# Interface edits in a minibinder against a ModE family regulator

The target is a bacterial transcriptional regulator of the ModE family.

Target sequence: MDENDPKVTLRMHTWFDSERGMLFSHGRVLLLQKVVEEGSLNKAAQAMGMSYRAAWGKIKKTEAALGAPLLEKASGRKGFELSPLGEKLLETFTAWQKEVEEFALKRANELFDWEVHRYVRVPKQKRPRKK

Starting binder: QLSDEDIDEILEYLASRYTDSEIAEAFQELAERGQYALASRLAISYFGGPDDYDDYDDYDYYYI

In silico complex, binder last:
């Protein structure tokens, strides 16, 4: 291999927009996944290093753009769960994004003389408490 | 003593009905009435947070 070739990593950010605002993005996928894991928007925001107002605002902007809720109160308990729309969008976007990344990597390695590698996203760790 | 779910309900109620300025005033009023621990917990949750999440949402700024 030519040692002068750069190490090339594919980076991709994908999202859907509408005339009413952003519908769905990687950042909002991560937030919704965290809400499912934690059962609480407040805890999800903390785990992602966000204020509650920032997390609330992002979800409400997407809900307004879609015209339907993404989060609902859990039946028979306090807390949140994804709406049926939220579950479908999370599943669909994740599968679509994976397929697009796999195709983009394949084509990049076919078309360019570089060896192109996938960018590995390290899961975001919970921030240490401030001193 | 309030559960995490109780805090979540309070924050949702406030966020859905009031401006950030009104919410800050409500937390200050709680503190002035002697509810310092609750006011602090709510204020830290609602307004506070580490600042490096933006790496995942930087692209939201391009599409206003």
């Amino acid at each position: 291999m030519d040692e002068n070739d750069p190490k090339v990593t594919l980076r991709m950010h994908t999202w859907f927009d509408s005339e009413r605002g952003m519908l769905f993005s990687h950042g909002r996928v991560l937030l919704l996944q965290k809400v499912v894991e934690e059962g609480s928007l407040n805890k999800a925001a903390q785990a992602m290093g966000m204020s509650y107002r920032a997390a609330w605002g992002k979800i409400k902007k997407t809900e307004a753009a879609l015209g339907a809720p993404l989060l609902e109160k859990a039946s028979g308990r306090k807390g949140f769960e994804l709406s049926p729309l939220g579950e479908k969008l999370l599943e669909t976007f994740t599968a679509w994004q994976k397929e697009v990344e796999e195709f983009a990597l394949k084509r990049a390695n076919e078309l360019f003389d570089w060896e192109v590698h996938r960018y590995v996203r390290v899961p975001k760790q919970k921030r240490p408490r401030k001193k | 003593q309030l559960s995490d779910e109780d805090i979540d309900e309070i924050l949702e109620y406030l966020a859905s009905r009031y401006t950030d300025s009104e919410i800050a005033e409500a937390f200050q009023e709680l503190a002035e009435r002697g509810q310092y621990a609750l006011a602090s917990r709510l204020a830290i949750s609602y307004f506070g947070g580490p600042d490096d999440y933006d790496d995942y949402d930087d692209y939201d700024y391009y599409y206003i």

All structures and binding effects described here are computed predictions, not measurements.

## 1. Tyr56→Phe

Binder Tyr56 is a loop residue with no persistent target contact. Compared with the starting design, Tyr56→Phe gives equivalent predicted binding. Phenylalanine also finds no lasting partner, suggesting that the hydroxyl contributes little. Tyrosine stays.

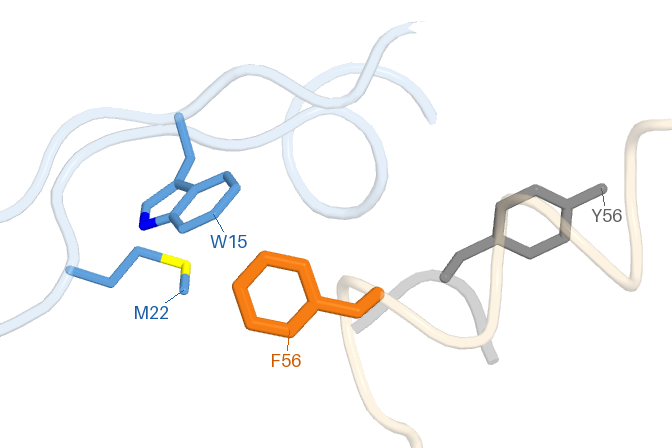
Tyr56→Phe near target Trp15 and Met22, with the old side chain gray, the new one orange and target residues blue. Only one of the repeated predictions is pictured each time, with dashes for its possible hydrogen bonds; the description keeps to bonds found in a majority of the models.

## 2. Asp8→Tyr + Pro50→Arg

Asp8, in the binder's first helix, hydrogen-bonds to target Ser40, while binder loop residue Pro50 rests against target Arg127. For this pair, the computed verdict on binding is unfavorable. The candidate has no reliable bound structure and is dropped. Replacing a small hydrogen-bond acceptor with a bulky ring may be responsible, but the arginine's effect cannot be separated from it.

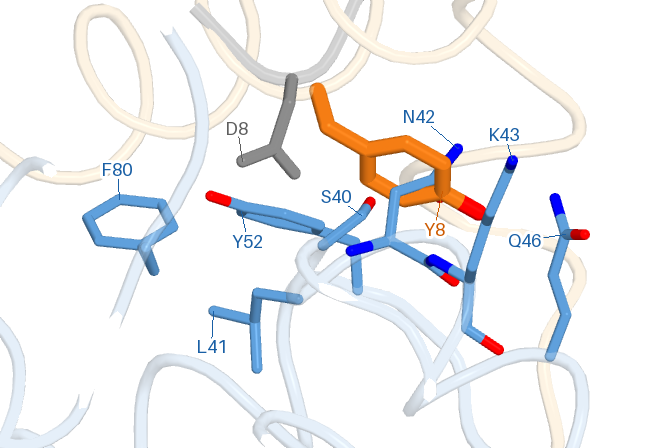
Asp8→Tyr overlaid on the earlier pose, near target Ser40, Leu41 and Asn42.

## 3. Asp57→Trp

Asp57, in the binder's tail, makes no sustained contact with the target. Once tryptophan is in the sequence, predicted affinity is essentially unchanged. The indole lies against target Met48, but this added nonpolar contact apparently yields no net benefit, and the edit is not kept.

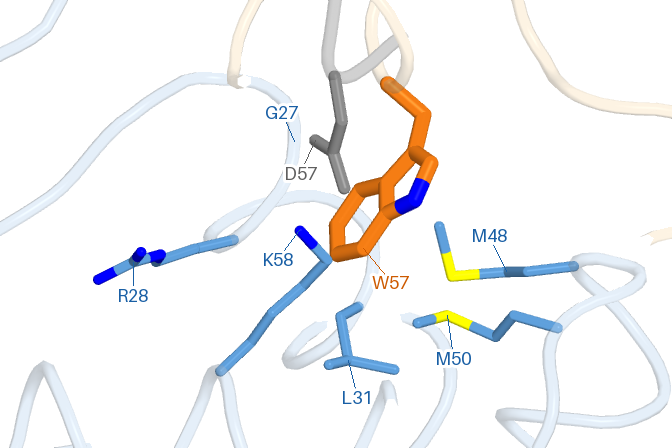
Asp57→Trp near target Arg28, Met48, Met50 and Lys58.

## 4. Leu11→Gly + Glu12→Lys

In the binder's first helix, Leu11 sits against target Asn42 and Tyr52, while Glu12 forms a salt bridge with target Lys73 and touches Phe80. The modelled effect on binding, judged against the best design so far, is a reduction. The binder cannot be placed with confidence, and the pair is discarded. Glycine removes a packing side chain and tends to destabilize helices, while lysine brings a like charge toward Lys73. Either could contribute.

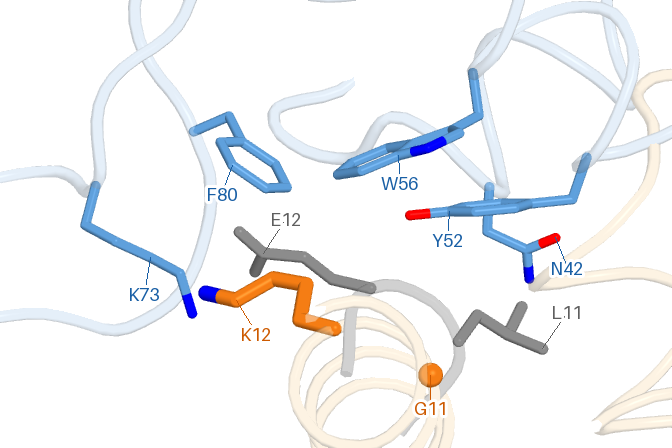
Leu11→Gly + Glu12→Lys overlaid on the earlier pose, near target Asn42, Tyr52, Lys73 and Phe80.

## 5. Glu12→Ala

This edit alone removes the binder carboxylate that pairs with target Lys73, beside Phe80. With alanine in place, the target is predicted to be engaged about as well as by the best design so far. Ala12 touches target Trp56 and Phe80. Binder Asp4 and Ile7 gain contacts with target Asn42, and binder Glu5 with Gly79, while binder Ser16 loses its packing on Trp56. The salt bridge seems dispensable, perhaps because these adjustments compensate. Glutamate stays.

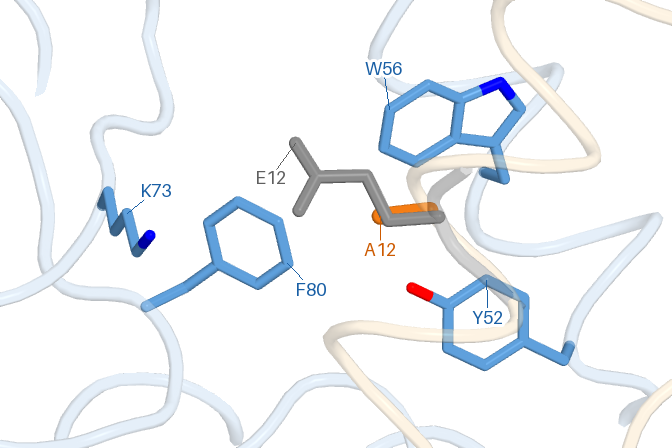
Glu12→Ala near target Trp56, Lys73 and Phe80.

## 6. Leu11→Glu

Binder Leu11 presents a hydrocarbon side chain to target Asn42 and Tyr52. Against the best design so far, Leu11→Glu is predicted to bind far more weakly. No dependable pose emerges, and leucine is retained. The likely cost is moving a carboxylate out of water and against the tyrosine ring, with no positive partner to compensate.

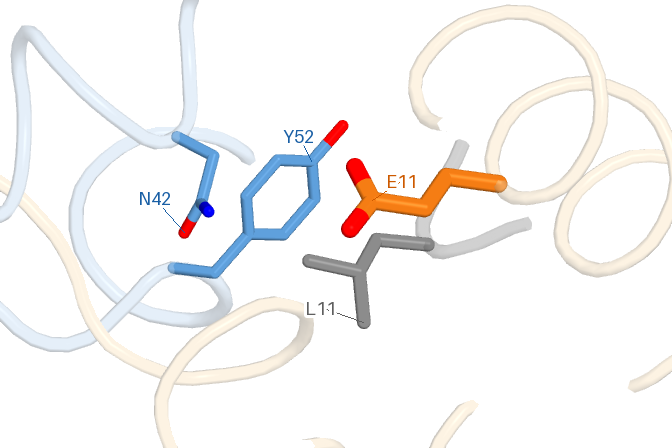
Leu11→Glu overlaid on the earlier pose, near target Asn42 and Tyr52.

## 7. Pro50→Ile

Pro50 lies in the loop after the binder's third helix, touching target Arg127. For Pro50→Ile, the predicted binding verdict is favorable, and this candidate becomes the best design so far. The pose shifts: the Ile50 backbone hydrogen-bonds to the backbone of target Gly49 and Ser51, and binder Tyr46 gains a main-chain bond to target Tyr52. Proline has no amide hydrogen and restricts the chain, so the gain may owe more to freeing the backbone than to the isoleucine side chain.

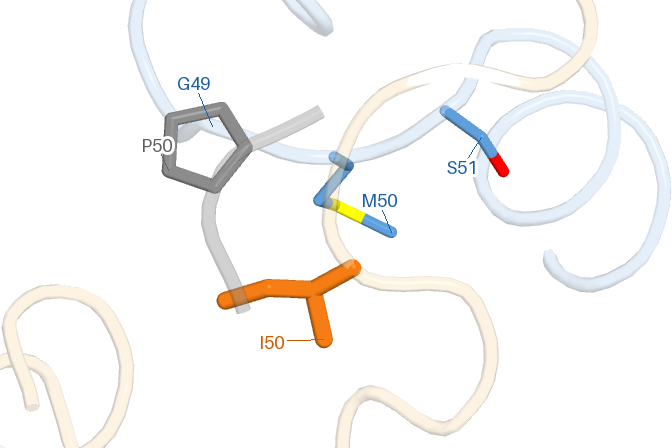
Pro50→Ile near target Gly49, Met50 and Ser51, with the old binder overlaid on the new pose.

## 8. Ala15→Leu + Tyr46→Asp

Ala15, in the binder's first helix, fits against target Tyr52 and Trp56. Tyr46, in its third helix, meets target Tyr52 and Arg53 through both packing and backbone hydrogen bonds. With both edits in the sequence, predicted affinity is far lower. The complex has no trustworthy model, and neither edit is kept. Leucine may crowd the target's rings, or aspartate may fail to replace the aromatic surface of Tyr46.

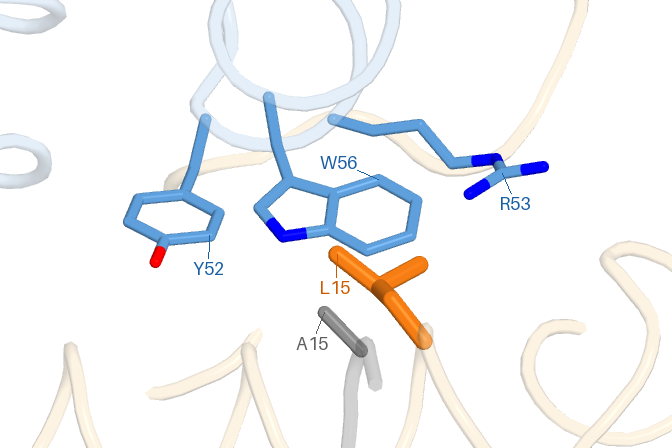
Ala15→Leu near target Tyr52, Arg53 and Trp56.

## 9. Gly49→Ser

The binder's Gly49, in the loop just before Ile50, only grazes the target's Gly49, Met50 and Ser51. The computed effect of serine on binding is a large reduction. The candidate lacks a credible pose and is set aside. Such light contacts do not explain the loss. Glycine may permit a backbone conformation, or a close approach, that the neighboring hydrogen bonds require.

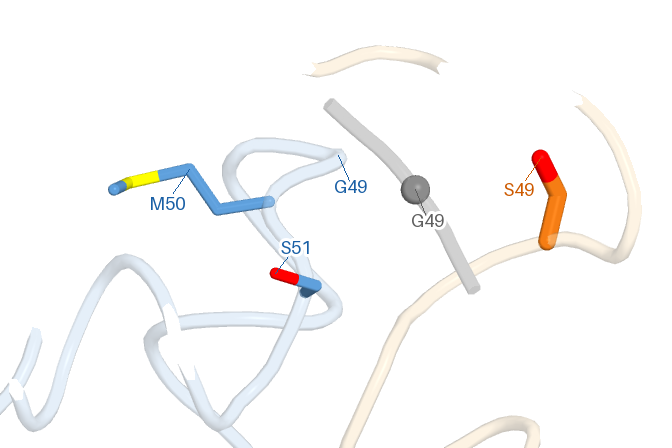
Binder Gly49→Ser overlaid on the earlier pose, near target Gly49, Met50 and Ser51.

## 10. Glu12→Trp

In the current pose, binder Glu12 lies against target Trp56, Lys73 and Phe80 and retains its salt bridge to Lys73. With tryptophan in place, predicted engagement is better than for the best design so far, and the edit is carried forward.

Trp12 nestles against target Trp56 and Phe80, with a hydrogen bond involving the backbone to Tyr52. Binder Asp4 gains a salt bridge to target Lys43. Binder Asp8 now rests on target Ser40 but loses hydrogen bonds to it and Asn42, and binder Tyr59 leaves target Leu30. Since alanine matched glutamate, the gain probably comes from filling an aromatic site rather than simply removing a charge.

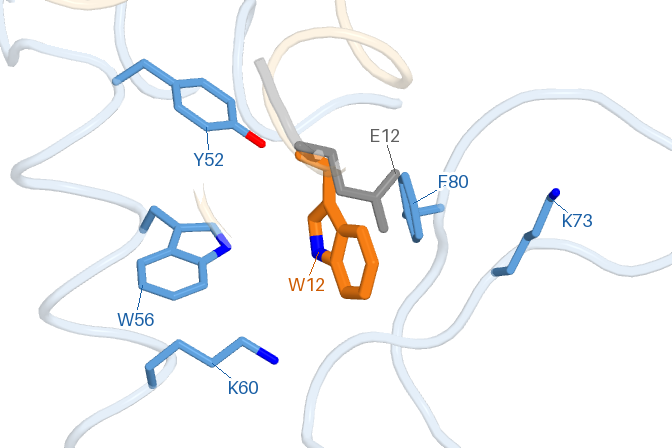
Glu12→Trp near target Tyr52, Trp56, Lys60, Lys73 and Phe80.

## 11. Trp12→Ile + Asp58→His

Binder Trp12 engages target Tyr52, Trp56 and Phe80, and tail residue Asp58 touches target His13. Relative to the best design so far, this pair is much weaker in predicted binding and is not adopted. Ile12 still reaches Trp56 and Phe80 but lacks the bond to Tyr52, while His58 just brushes target His26. The pose shifts, and binder Asp8 and Glu9 lose hydrogen bonds to the backbone of target Leu41 and Gly79, respectively. A β-branched side chain may substitute poorly for the indole, although the tail edit could also contribute.

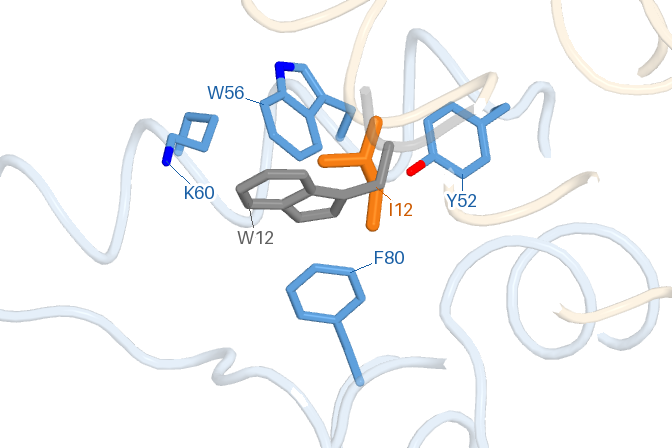
Trp12→Ile near target Tyr52, Trp56, Lys60 and Phe80.

## 12. Tyr63→Trp

Tyr63, near the binder's C-terminus, makes glancing contact with target Lys124. For Tyr63→Trp, the modelled binding verdict is neutral. Trp63 leans on target Lys130, binder Glu9 gains a salt bridge to target Lys73, and binder Tyr53 reaches target Met48. These additions bring no evident advantage, so tyrosine stays.

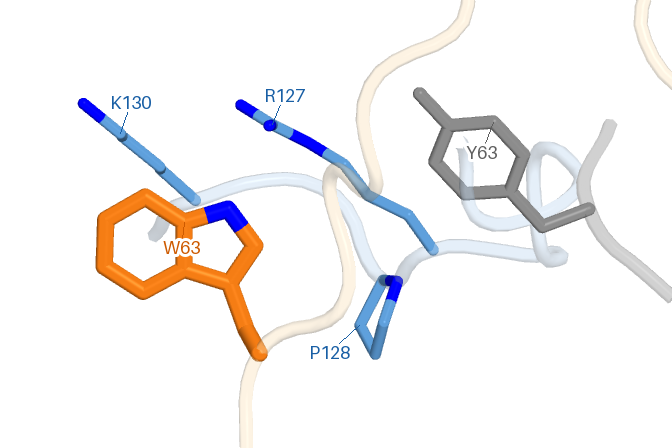
Tyr63→Trp near target Arg127, Pro128 and Lys130, with the old binder overlaid on the new pose.

## 13. Ser16→Leu + Tyr63→Glu

Ser16, in the binder's first helix, only skims target Trp56, as binder Tyr63 does target Lys124. Once both edits are present, expected affinity is about the same. Leu16 packs against Trp56, while Glu63 has no stable partner. Both positions may be permissive, though opposing effects could cancel. Neither edit is carried forward.

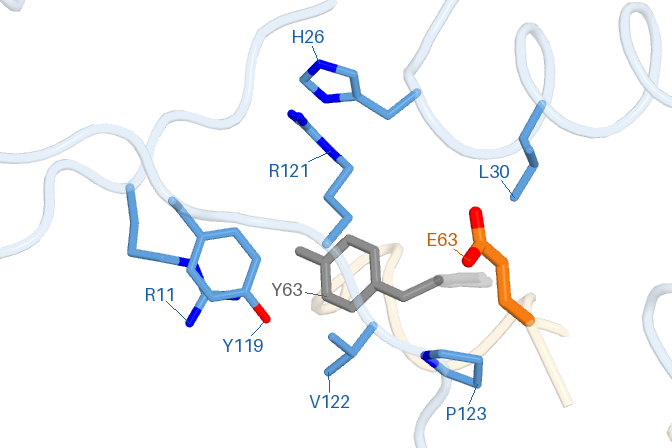
Tyr63→Glu near target Arg11, His26, Tyr119 and Arg121.

## 14. Tyr59→Asp

Tyr59, in the binder's tail, now has no regular contact with the target. The predicted effect of aspartate on binding is neutral. Asp59 is likewise unengaged, although binder Tyr53 gains contact with target Met48. Tolerance of such different chemistry suggests a position outside the interface. The edit is not kept.

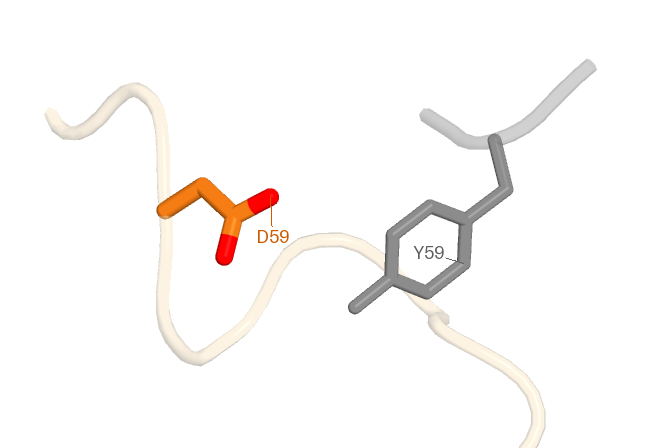
Tyr59→Asp with the old binder overlaid on the new pose and no target residue close enough to draw.

## 15. Leu11→Gln

Binder Leu11 still lies against target Asn42 and Tyr52. With glutamine in place, the target is predicted to be engaged less well than by the best design so far, so leucine remains. Gln11 touches Tyr52 and hydrogen-bonds to Asn42. Binder Tyr53 gains contact with target Met48, but binder Ser45 loses its hydrogen bond to target Gln46. Together with the glutamate result, this suggests a preference for nonpolar packing, with a neutral amide less disruptive than a charge.

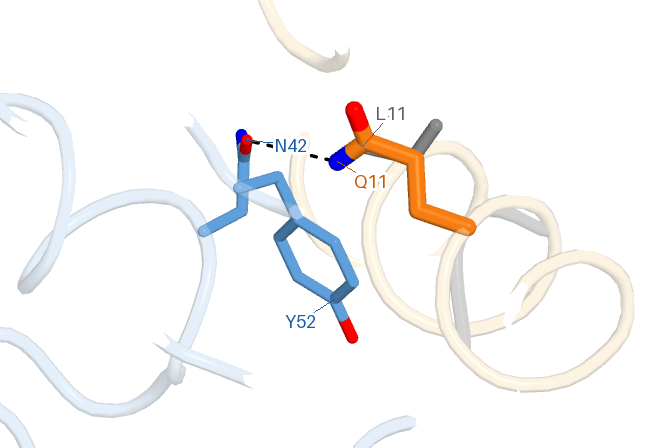
Leu11→Gln near target Asn42 and Tyr52.

## 16. Glu5→Gln + Asp6→Glu

Both residues lie early in the binder's first helix. Glu5 rests against target Lys78, and Asp6 forms a salt bridge with it. Against the best design so far, the pair gives stronger predicted binding, and both edits are retained.

Gln5 hydrogen-bonds to the backbone of target Gly39 and touches Lys78 and Gly79. Glu6 lies against Lys78 without the salt bridge. Target Asn42 gains a hydrogen bond from binder Asp4 and packing from Ile7, but loses contact with Leu11. Binder Asp8 settles against target Leu41, and Asp4 gives up its salt bridge to target Lys43. Glutamine can donate to a backbone carbonyl, and glutamate suits helices better than aspartate, so either edit may help.

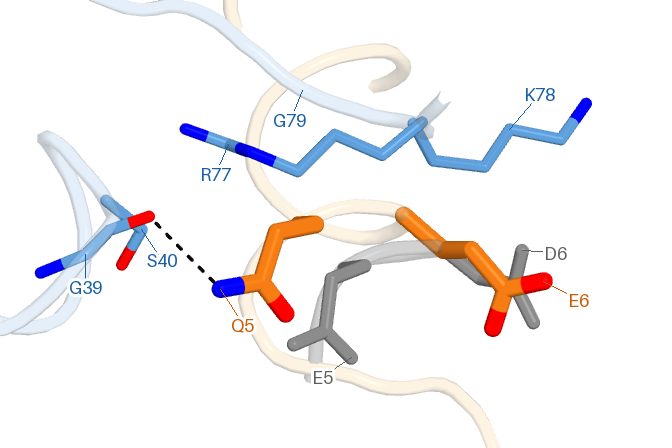
Glu5→Gln + Asp6→Glu near target Gly39, Lys78 and Gly79.

## 17. Tyr46→Arg + Asp51→Gly

Binder Tyr46 contacts target Tyr52 and Arg53 through packing and main-chain hydrogen bonds. Binder loop residue Asp51 hydrogen-bonds to target Ser51 and pairs with the charge of Arg53. The computed binding verdict is strongly unfavorable. No convincing complex is obtained, and the pair is discarded. Adding a positive charge beside Arg53 while removing its acidic partner plausibly disrupts this region, though the individual contributions are unresolved.

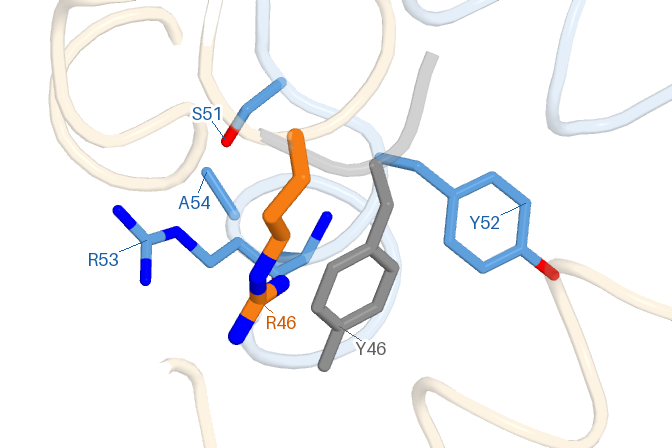
Tyr46→Arg overlaid on the earlier pose, near target Ser51, Tyr52 and Arg53.

## 18. Asp8→Leu + Glu9→Gln

In the binder's first helix, Asp8 sits against target Ser40 and Leu41, hydrogen-bonding to the backbone of Leu41 and Asn42 and also to Tyr52. Glu9 forms a salt bridge with target Lys73, touches Lys78 and Gly79, and bonds to the Gly79 backbone. With both edits in the sequence, predicted affinity is far lower. The pose is uncertain, and neither is kept. Leucine cannot accept hydrogen bonds as the carboxylate does, and glutamine cannot form a salt bridge. Either loss could matter.

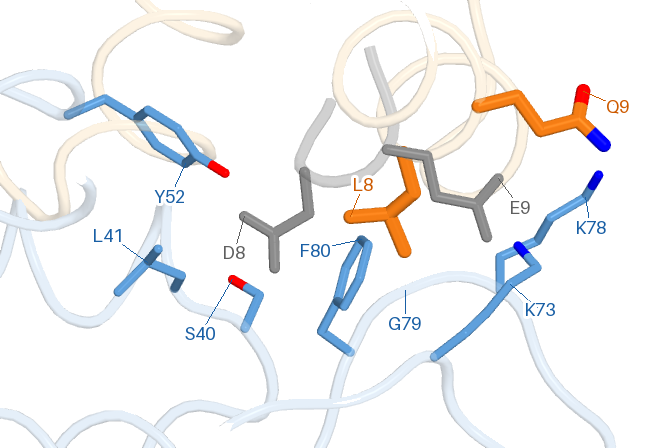
Asp8→Leu + Glu9→Gln overlaid on the earlier pose, near target Ser40, Leu41, Lys73 and Gly79.

## 19. Asp4→His

Asp4, near the start of the binder's first helix, hydrogen-bonds to target Asn42 and touches Lys43. Judged against the best design so far, the modelled effect of histidine on binding is neutral. His4 preserves both interactions, although binder Asp8 loses its hydrogen bond to target Tyr52. A negative charge appears unnecessary at position 4. Aspartate stays.

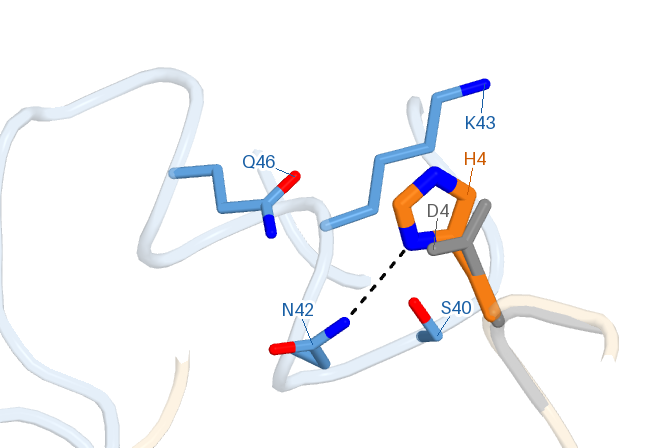
Asp4→His near target Ser40, Asn42, Lys43 and Gln46.

## Overall design and target preferences

The overall best is candidate 16, carrying Glu5→Gln + Asp6→Glu + Glu12→Trp + Pro50→Ile. Its interface is modelled with confidence, and its predicted binding is far better than that of the starting design.

Final binder: QLSDQEIDEILWYLASRYTDSEIAEAFQELAERGQYALASRLAISYFGGIDDYDDYDDYDYYYI

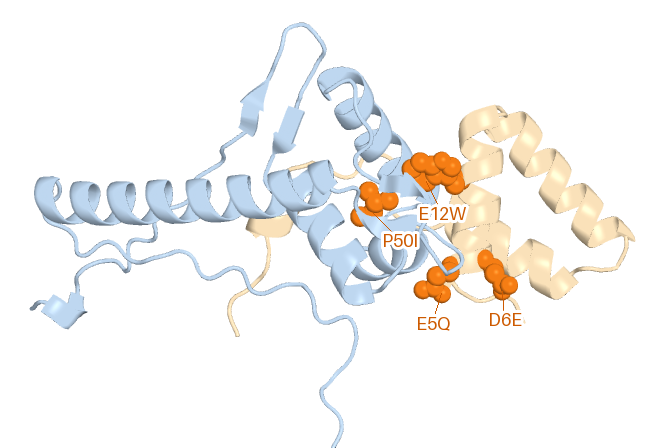
The final complex, with the target pale blue, the binder pale orange and side chains that differ from the start as orange spheres.

The predictions favor a first helix with a nonpolar center. Binder Leu11 covers target Tyr52, and polar or charged replacements weaken modelled binding. Position 12 does best with tryptophan, which contacts target Leu41, Trp56, Lys60, Leu71 and Phe80 in the final model. Toward the helix's start, the favored residues are polar: Gln5 and Glu6 as a pair, Asp8 against the backbone of target Leu41 and Asn42, and Glu9 beside target Lys73.

Along target residues 49–53, the predictions favor backbone pairing, with glycine at binder position 49 and isoleucine rather than proline at 50. Binder Tyr46 supplies aromatic packing, while Asp20 and Asp51 complement target Arg53. The case for keeping Asp8, Glu9, a small Ala15, Tyr46 and Asp51 rests on contacts and paired edits only.

The clearest changes to avoid are a charge at binder position 11 and even a small side chain at 49. Extra bulk at positions 57 and 63 adds contacts without improving predicted binding.